# Mutating a minibinder against methylated-DNA--protein-cysteine methyltransferase

Target sequence: MPAEFDAVLKTPFGALGVRTKGEAIAEIRFLPPGTPARKPKAALAGRACMQLAAYLDDPQAGFDLPLDPAGTPFQRRVWRAISAIPQGKTLTYGEIAQRLKSAPRAVGQACGRNPYPVVVPCHRVVAADGGLGGFASARGGWLLDAKRWLLSHEKAP

Starting binder, the first reference: MKKRLEVIKIAIKLFLKEPVKNGRRPTFKEFLEKYGDKFSEKDLKLQGAAWKFIEAMSPEFLEEILR

Predicted starting complex, target first:
Amino acid sequence: MPAEFDAVLKTPFGALGVRTKGEAIAEIRFLPPGTPARKPKAALAGRACMQLAAYLDDPQAGFDLPLDPAGTPFQRRVWRAISAIPQGKTLTYGEIAQRLKSAPRAVGQACGRNPYPVVVPCHRVVAADGGLGGFASARGGWLLDAKRWLLSHEKAP
Amino acid sequence: MKKRLEVIKIAIKLFLKEPVKNGRRPTFKEFLEKYGDKFSEKDLKLQGAAWKFIEAMSPEFLEEILR
């Protein structure tokens, strides 16, 4: 069984699962279309769902959520760079790699390991050729649909 | 310009302020009837999006969110 979520929010692209640990968000996860909703089992999960719902209604709605520390130092550098991308803007994997003196493949791998999608907006990182890039996992085109929806919602190029 | 998260917190405060009637607090329809003209259409949309979570949580959880 996958980790139990403290809340599941239905979205236009499927669902978002929220898991908390103590006083921090431990995970946000894209879940496939048809996943049933789950009412929040913790105050922090409810707070996250309210902010995610606000964002899904208005892409300029901000997030104010405590996130559990995660990842290697390199992953954290990538996630920090992603977090700095303004709503409605994108960067390429190569542009981030240049800023971090790294390679696009390494940046892509770190993007895929983001434990807090949407809040840490990895959907704003795209391929140089104008395509969406690595959001298309082996496990489903619906993740690519989620990325398209998020970018369109933000009116990103 | 009003922070979007503060618009949701105002809805929480108003939800908690209302007396319990018939064993429950107000629905969003009842909120609209009482406060709908106090907020912009955009603010009301955000509050409505949040309302199902507001009404599903205990007053203690909601108070914690307001902190």

All structures and binding outcomes here are computed predictions, with no measurements behind them.

## Ile12Val, Ala49Gly, Ala50Arg, Lys52Glu

Q: Binder Ile12 and Ala50 touch target Met50, Ala49 meets target Ala53 and Asp57, and Lys52 grazes target Leu9. Is predicted binding weaker or stronger with these mutations?

A: Weaker, so the reference stays. No reliable complex emerges. Arginine may crowd target Met50 and glycine may loosen the helix, but neither is tested alone.

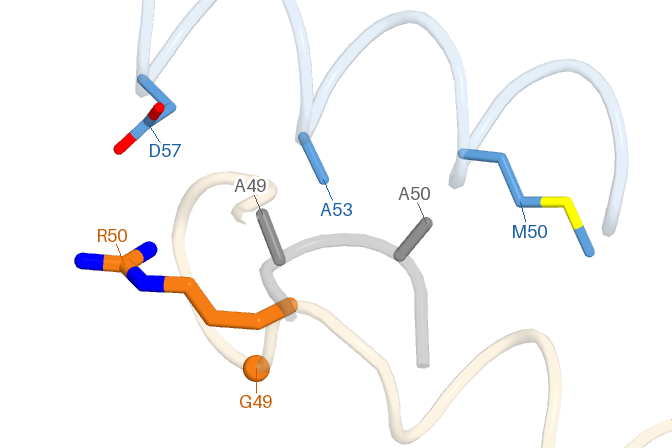
Ala50Arg and Ala49Gly, overlaid on the reference pose, with old side chains gray, new ones orange, and target Met50, Ala53 and Asp57 blue. These views use one predicted model apiece and draw its polar contacts as dashes; the text follows the consensus of the predictions, so the two can differ.

## Leu46Val, Phe61Val

Q: Binder Leu46 rests on target Ala54, and Phe61 on target Lys41, Ala42 and Ala43. Is predicted binding better after both become valine, or not?

A: Far better, yes, and both carry forward. Val46 skims target Ala54, Asp57 and Asp58, while Val61 keeps target Ala42 and Ala43. Smaller side chains may seat the helices better, though either mutation could be responsible.

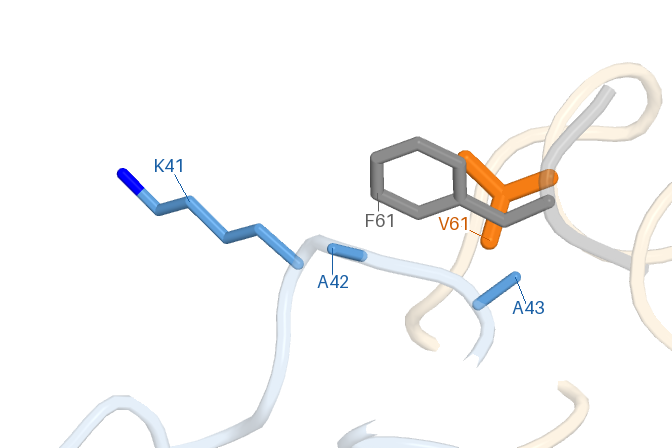
Phe61Val beside target Lys41, Ala42 and Ala43.

## Phe53Tyr

Q: Binder Phe53 lies against target Leu9, Pro40, Cys49 and Met50. Would the Phe53Tyr variant outcompete the reference?

A: Yes, it is predicted to, and becomes the reference. Tyrosine covers the same nonpolar patch, so the contacts leave the gain unexplained.

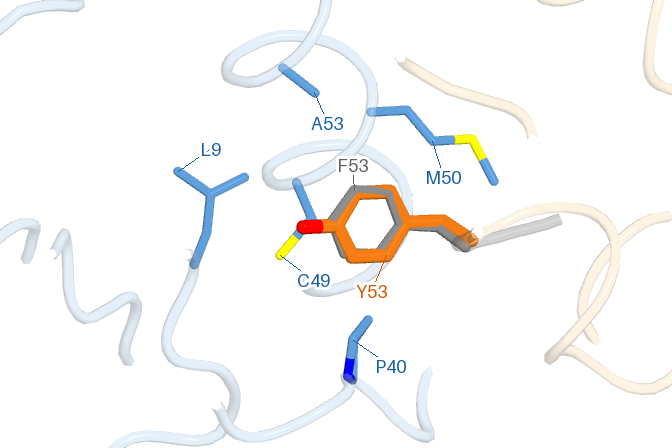
Phe53Tyr among target Leu9, Pro40, Cys49 and Met50.

## Met57Glu

Q: Met57, in a binder loop, touches target Pro40 and Gly46. How would binding shift with Met57Glu?

A: It is predicted to weaken sharply, and methionine stays. The binder's placement becomes uncertain, perhaps because proline and glycine offer a carboxylate no compensating charge.

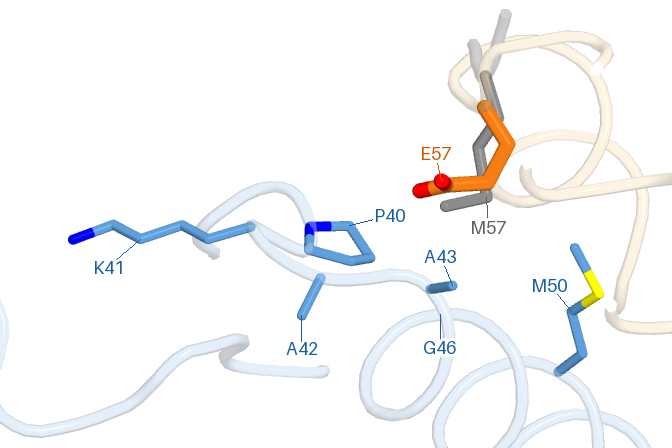
Met57Glu near target Pro40 and Gly46.

## Lys2Asp

Q: Lys2, near the binder's amino terminus, has no lasting target contact. Weaker or stronger: the binder with Lys2Asp?

A: Stronger in the prediction, and the mutation is kept. Asp2 touches target Gly62 and hydrogen-bonds to its backbone, plausibly anchoring this end. Binder Arg4 also reaches target Gln60, and binder Lys45 pairs with target Asp57, although binder Met57 leaves target Pro40.

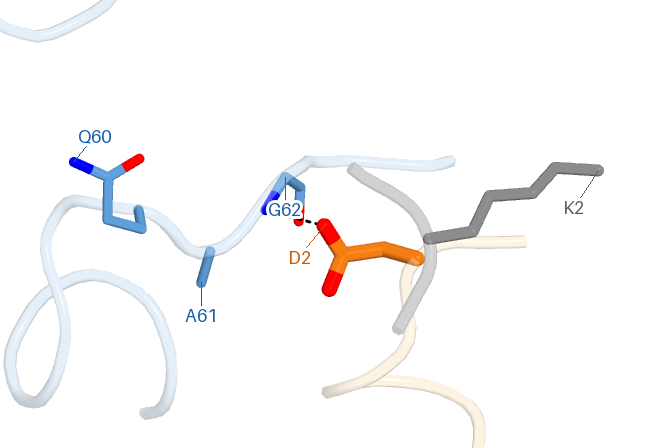
Lys2Asp beside target Gln60, Ala61 and Gly62.

## Leu5Tyr, Ala49Leu, Ile54Val, Leu62Phe

Q: Binder Leu5 contacts target Gln51 and Asp64, Ala49 meets target Ala53 and Asp57, and binder Ile54 and Leu62 brush target Met50. Is predicted binding better after these mutations, or not?

A: It is far worse, and none is kept. The variant finds no convincing placement. Added bulk may hold the helices off the target, but no single cause is isolated.

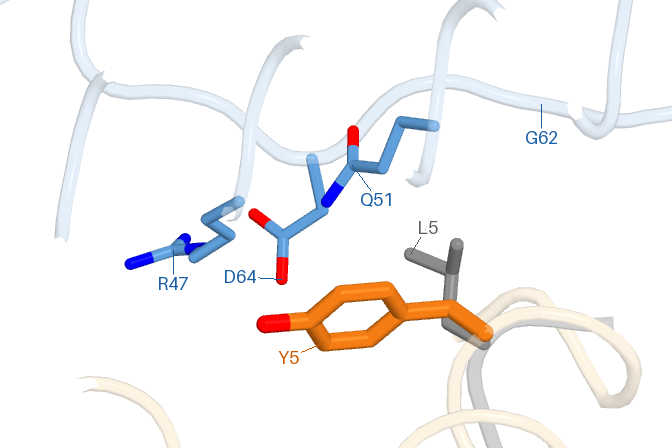
Leu5Tyr near target Gln51 and Asp64.

## Asp2Glu

Q: Binder Asp2 hydrogen-bonds to the backbone of target Gly62. Would the Asp2Glu variant outcompete the reference?

A: No, it is expected to lose, so aspartate stays. Glu2 has no steady partner, and several other contacts lapse, including binder Lys45's salt bridge. With charge unchanged, side-chain length probably matters.

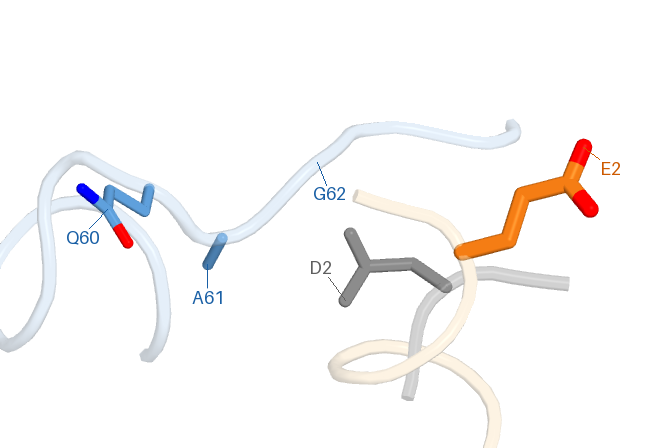
Asp2Glu beside target Gln60, Ala61 and Gly62.

## Arg4Tyr, Lys45Phe, Ala49Asn, Ile65Trp

Q: Binder Arg4 and Lys45 form salt bridges with target Asp58 and Asp57, respectively. Binder Ala49 touches target Ala53 and Asp57, while Ile65 meets target Ala43 and Arg47. How would binding shift with these mutations?

A: It would weaken greatly, by prediction, and the reference stands. No dependable complex forms. Lost charge pairing or crowding could each contribute.

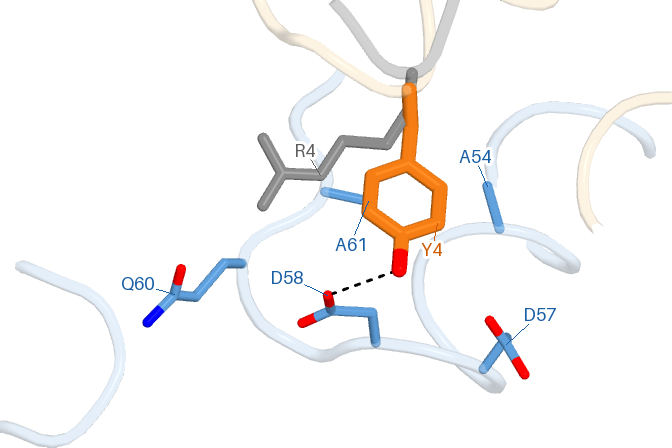
Arg4Tyr near target Asp58, Gln60 and Ala61.

## Arg4Met, Glu64Tyr

Q: Binder Arg4 contacts target Asp58, Gln60 and Ala61, and binder Glu64 touches target Ala43. Weaker or stronger: the binder with Arg4Met and Glu64Tyr?

A: Much weaker, as modelled, and both are dropped. The binding arrangement is unresolved. Methionine lacks a hydrogen-bond donor for target Asp58, but the bulky tyrosine could equally be responsible.

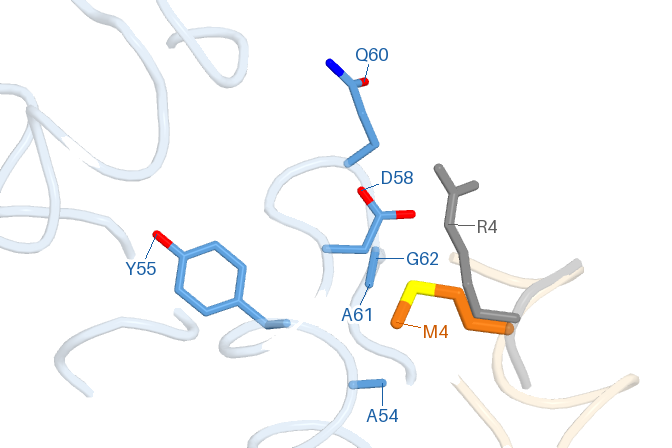
Arg4Met, overlaid on the reference pose, near target Asp58, Gln60 and Ala61.

## Val7Ala, Lys42Arg, Trp51Tyr, Ala56Glu

Q: Binder Val7 and Trp51 lack steady target contacts, Lys42 pairs with target Asp58, and Ala56 grazes target Lys39. Is predicted binding better after these mutations, or not?

A: Better, yes, and all carry forward. Glu56 forms a salt bridge with target Lys39, Arg42 only brushes target Asp58, and Ala7 and Tyr51 remain unengaged. Binder Leu5 gains target Gly62 and Phe63, while binder Lys45 loses its salt bridge. The added contacts may outweigh the losses, but no mutation earns individual credit.

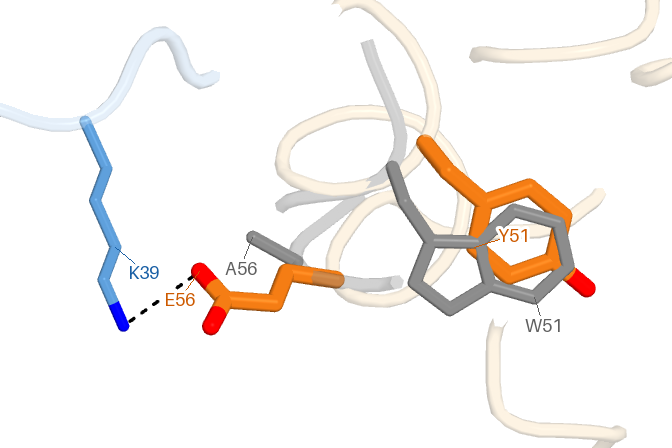
Ala56Glu and Trp51Tyr, with target Lys39.

## Leu5Thr, Ile65Glu

Q: Binder Leu5 nestles among target Gln51, Gly62, Phe63 and Asp64, while binder Ile65 meets target Ala43 and Arg47. Would this variant outcompete the reference?

A: No, it is predicted to lose heavily and is discarded. It has no well-defined placement. Both replacements are more polar, which may undermine packing at both ends of the binder chain.

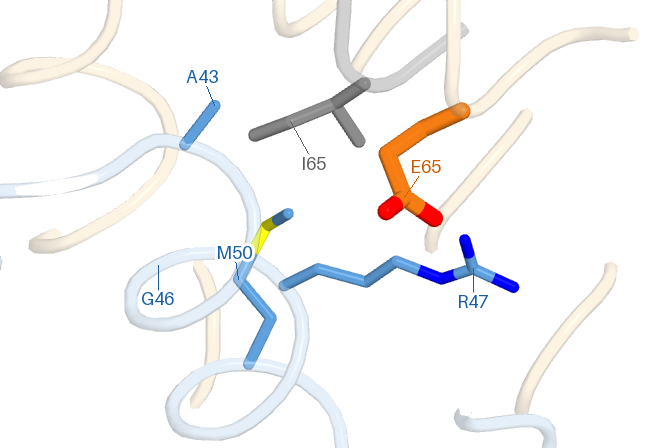
Ile65Glu near target Ala43 and Arg47.

## Glu56Met

Q: Binder Glu56 lies against target Lys39 in a salt bridge. How would binding shift with Glu56Met?

A: Predicted binding hardly shifts, so glutamate stays. Met56 still touches that lysine, and binder Met57 gains target Lys41. Packing apparently can stand in for the charge pair.

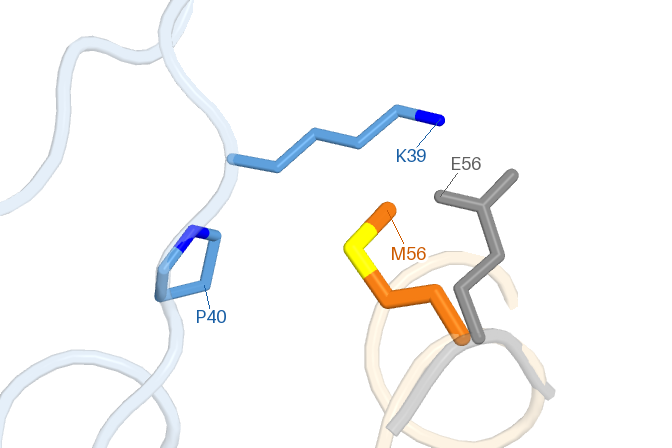
Glu56Met beside target Lys39 and Pro40.

## Tyr53His

Q: Binder Tyr53 covers target Leu9, Pro40, Cys49 and Met50. Weaker or stronger: the binder with Tyr53His?

A: Far weaker in the prediction, and tyrosine stays. Histidine keeps only target Cys49 and Met50. Its smaller, more polar ring probably cannot span the patch.

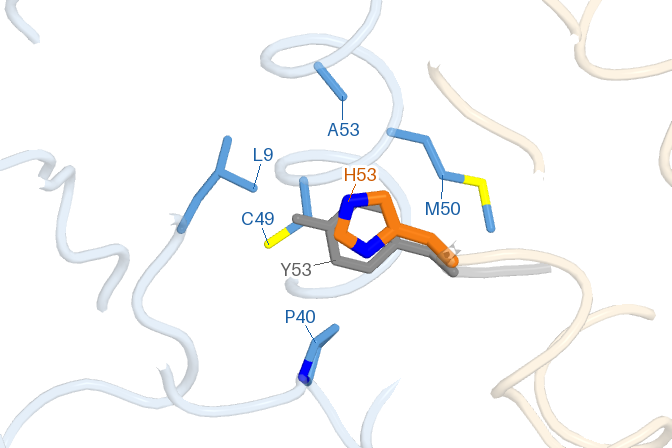
Tyr53His among target Leu9, Pro40, Cys49 and Met50.

## Arg4Tyr

Q: Binder Arg4 pairs with target Asp58 and lies along target Gln60 and Ala61. Is predicted binding better after Arg4Tyr alone, or not?

A: Not better; about unchanged, so arginine stays. Tyrosine touches the same residues and hydrogen-bonds to target Asp58, although binder Leu5 loses target Gly62 and Phe63. Positive charge seems dispensable here, suggesting that the earlier loss involving Arg4Tyr depends on its companion mutations.

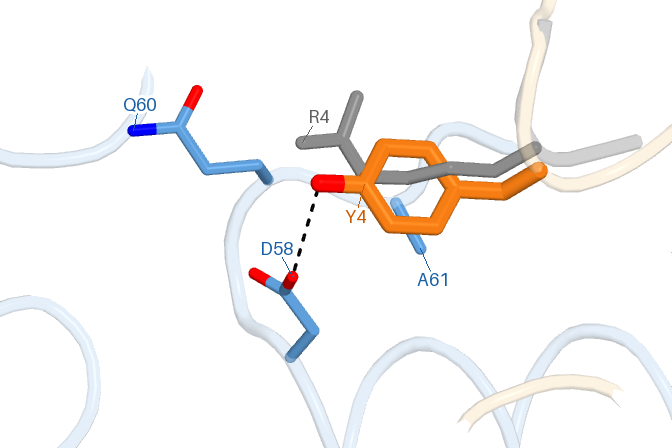
Arg4Tyr beside target Asp58, Gln60 and Ala61.

## Arg4Lys

Q: Binder Arg4 spans target Asp58, Gln60 and Ala61. Would the Arg4Lys variant outcompete the reference?

A: No, it is expected to lose and is not kept. Lysine retains the salt bridge but otherwise rests only on target Ala61. The broad, flat groups of arginine and tyrosine probably cover this target loop better.

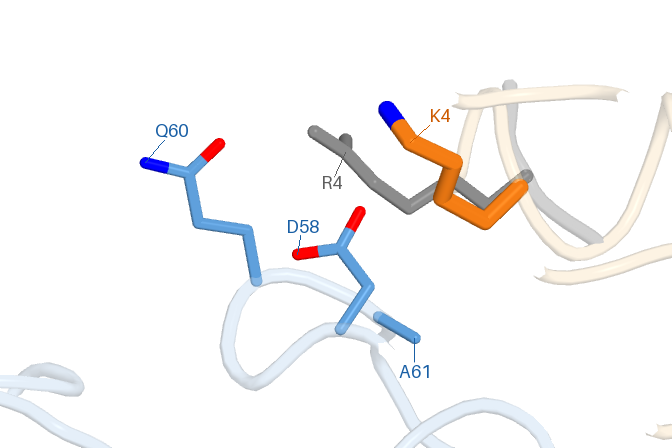
Arg4Lys beside target Asp58, Gln60 and Ala61.

## Leu5Tyr, Lys45Glu, Tyr51Phe, Ile65Leu

Q: Binder Leu5 touches target Gln51 and Gly62 through Asp64, and Lys45 hydrogen-bonds to target Asp57's backbone. Binder Tyr51 has no steady partner, and Ile65 meets target Ala43 and Arg47. How would binding shift with these mutations?

A: It is predicted to weaken greatly, leaving the reference in place. No trustworthy complex emerges. Glu45 may repel target Asp57, and Leu5Tyr again accompanies a large loss, but neither is isolated.

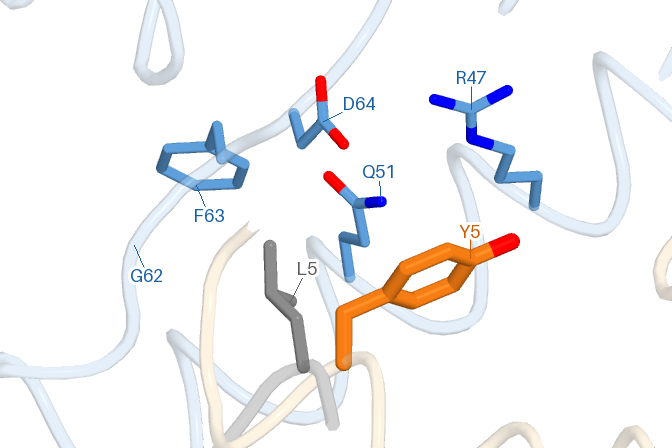
Leu5Tyr near target Gln51, Gly62, Phe63 and Asp64.

## Tyr53Asp

Q: Binder Tyr53 sits against target Leu9, Pro40, Cys49 and Met50. Weaker or stronger: the binder with Tyr53Asp?

A: Far weaker, as computed, and tyrosine stays. The binder cannot be placed reliably, probably because a short, charged side chain suits this nonpolar patch poorly.

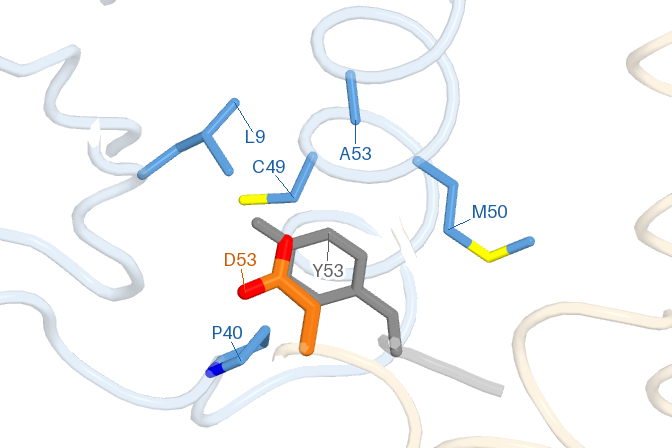
Tyr53Asp among target Leu9, Pro40, Cys49 and Met50.

## What this target wants

Best design overall: MDKRLEAIKIAIKLFLKEPVKNGRRPTFKEFLEKYGDKFSERDLKVQGAAYKYIEEMSPEVLEEILR

It carries Lys2Asp, Val7Ala, Lys42Arg, Leu46Val, Trp51Tyr, Phe53Tyr, Ala56Glu and Phe61Val. Its modelled interface is confident, and its predicted binding is far better than the starting binder's.

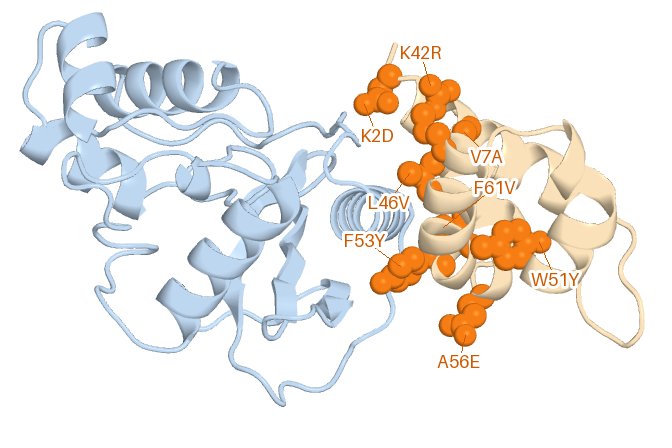
The whole complex, with the target pale blue, the binder pale orange and mutated side chains as orange spheres.

The predictions favor a large aromatic at binder position 53, preferably tyrosine, against target Leu9, Pro40, Cys49 and Met50. Around it, they favor methionine over glutamate at binder position 57, and valines at 46 and 61, tested only together.

Along the target loop from Asp58 to Asp64, they favor aspartate at binder position 2 and a broad hydrogen-bond donor, arginine or tyrosine, at 4. At binder position 56, glutamate and methionine serve about equally against target Lys39.

They disfavor histidine or aspartate at binder position 53, and even the charge-preserving Asp2Glu and Arg4Lys. Binder Leu5, Lys45, Ala49 and Ile65 look safest left alone: every variant changing them fares worse, though always with other mutations present.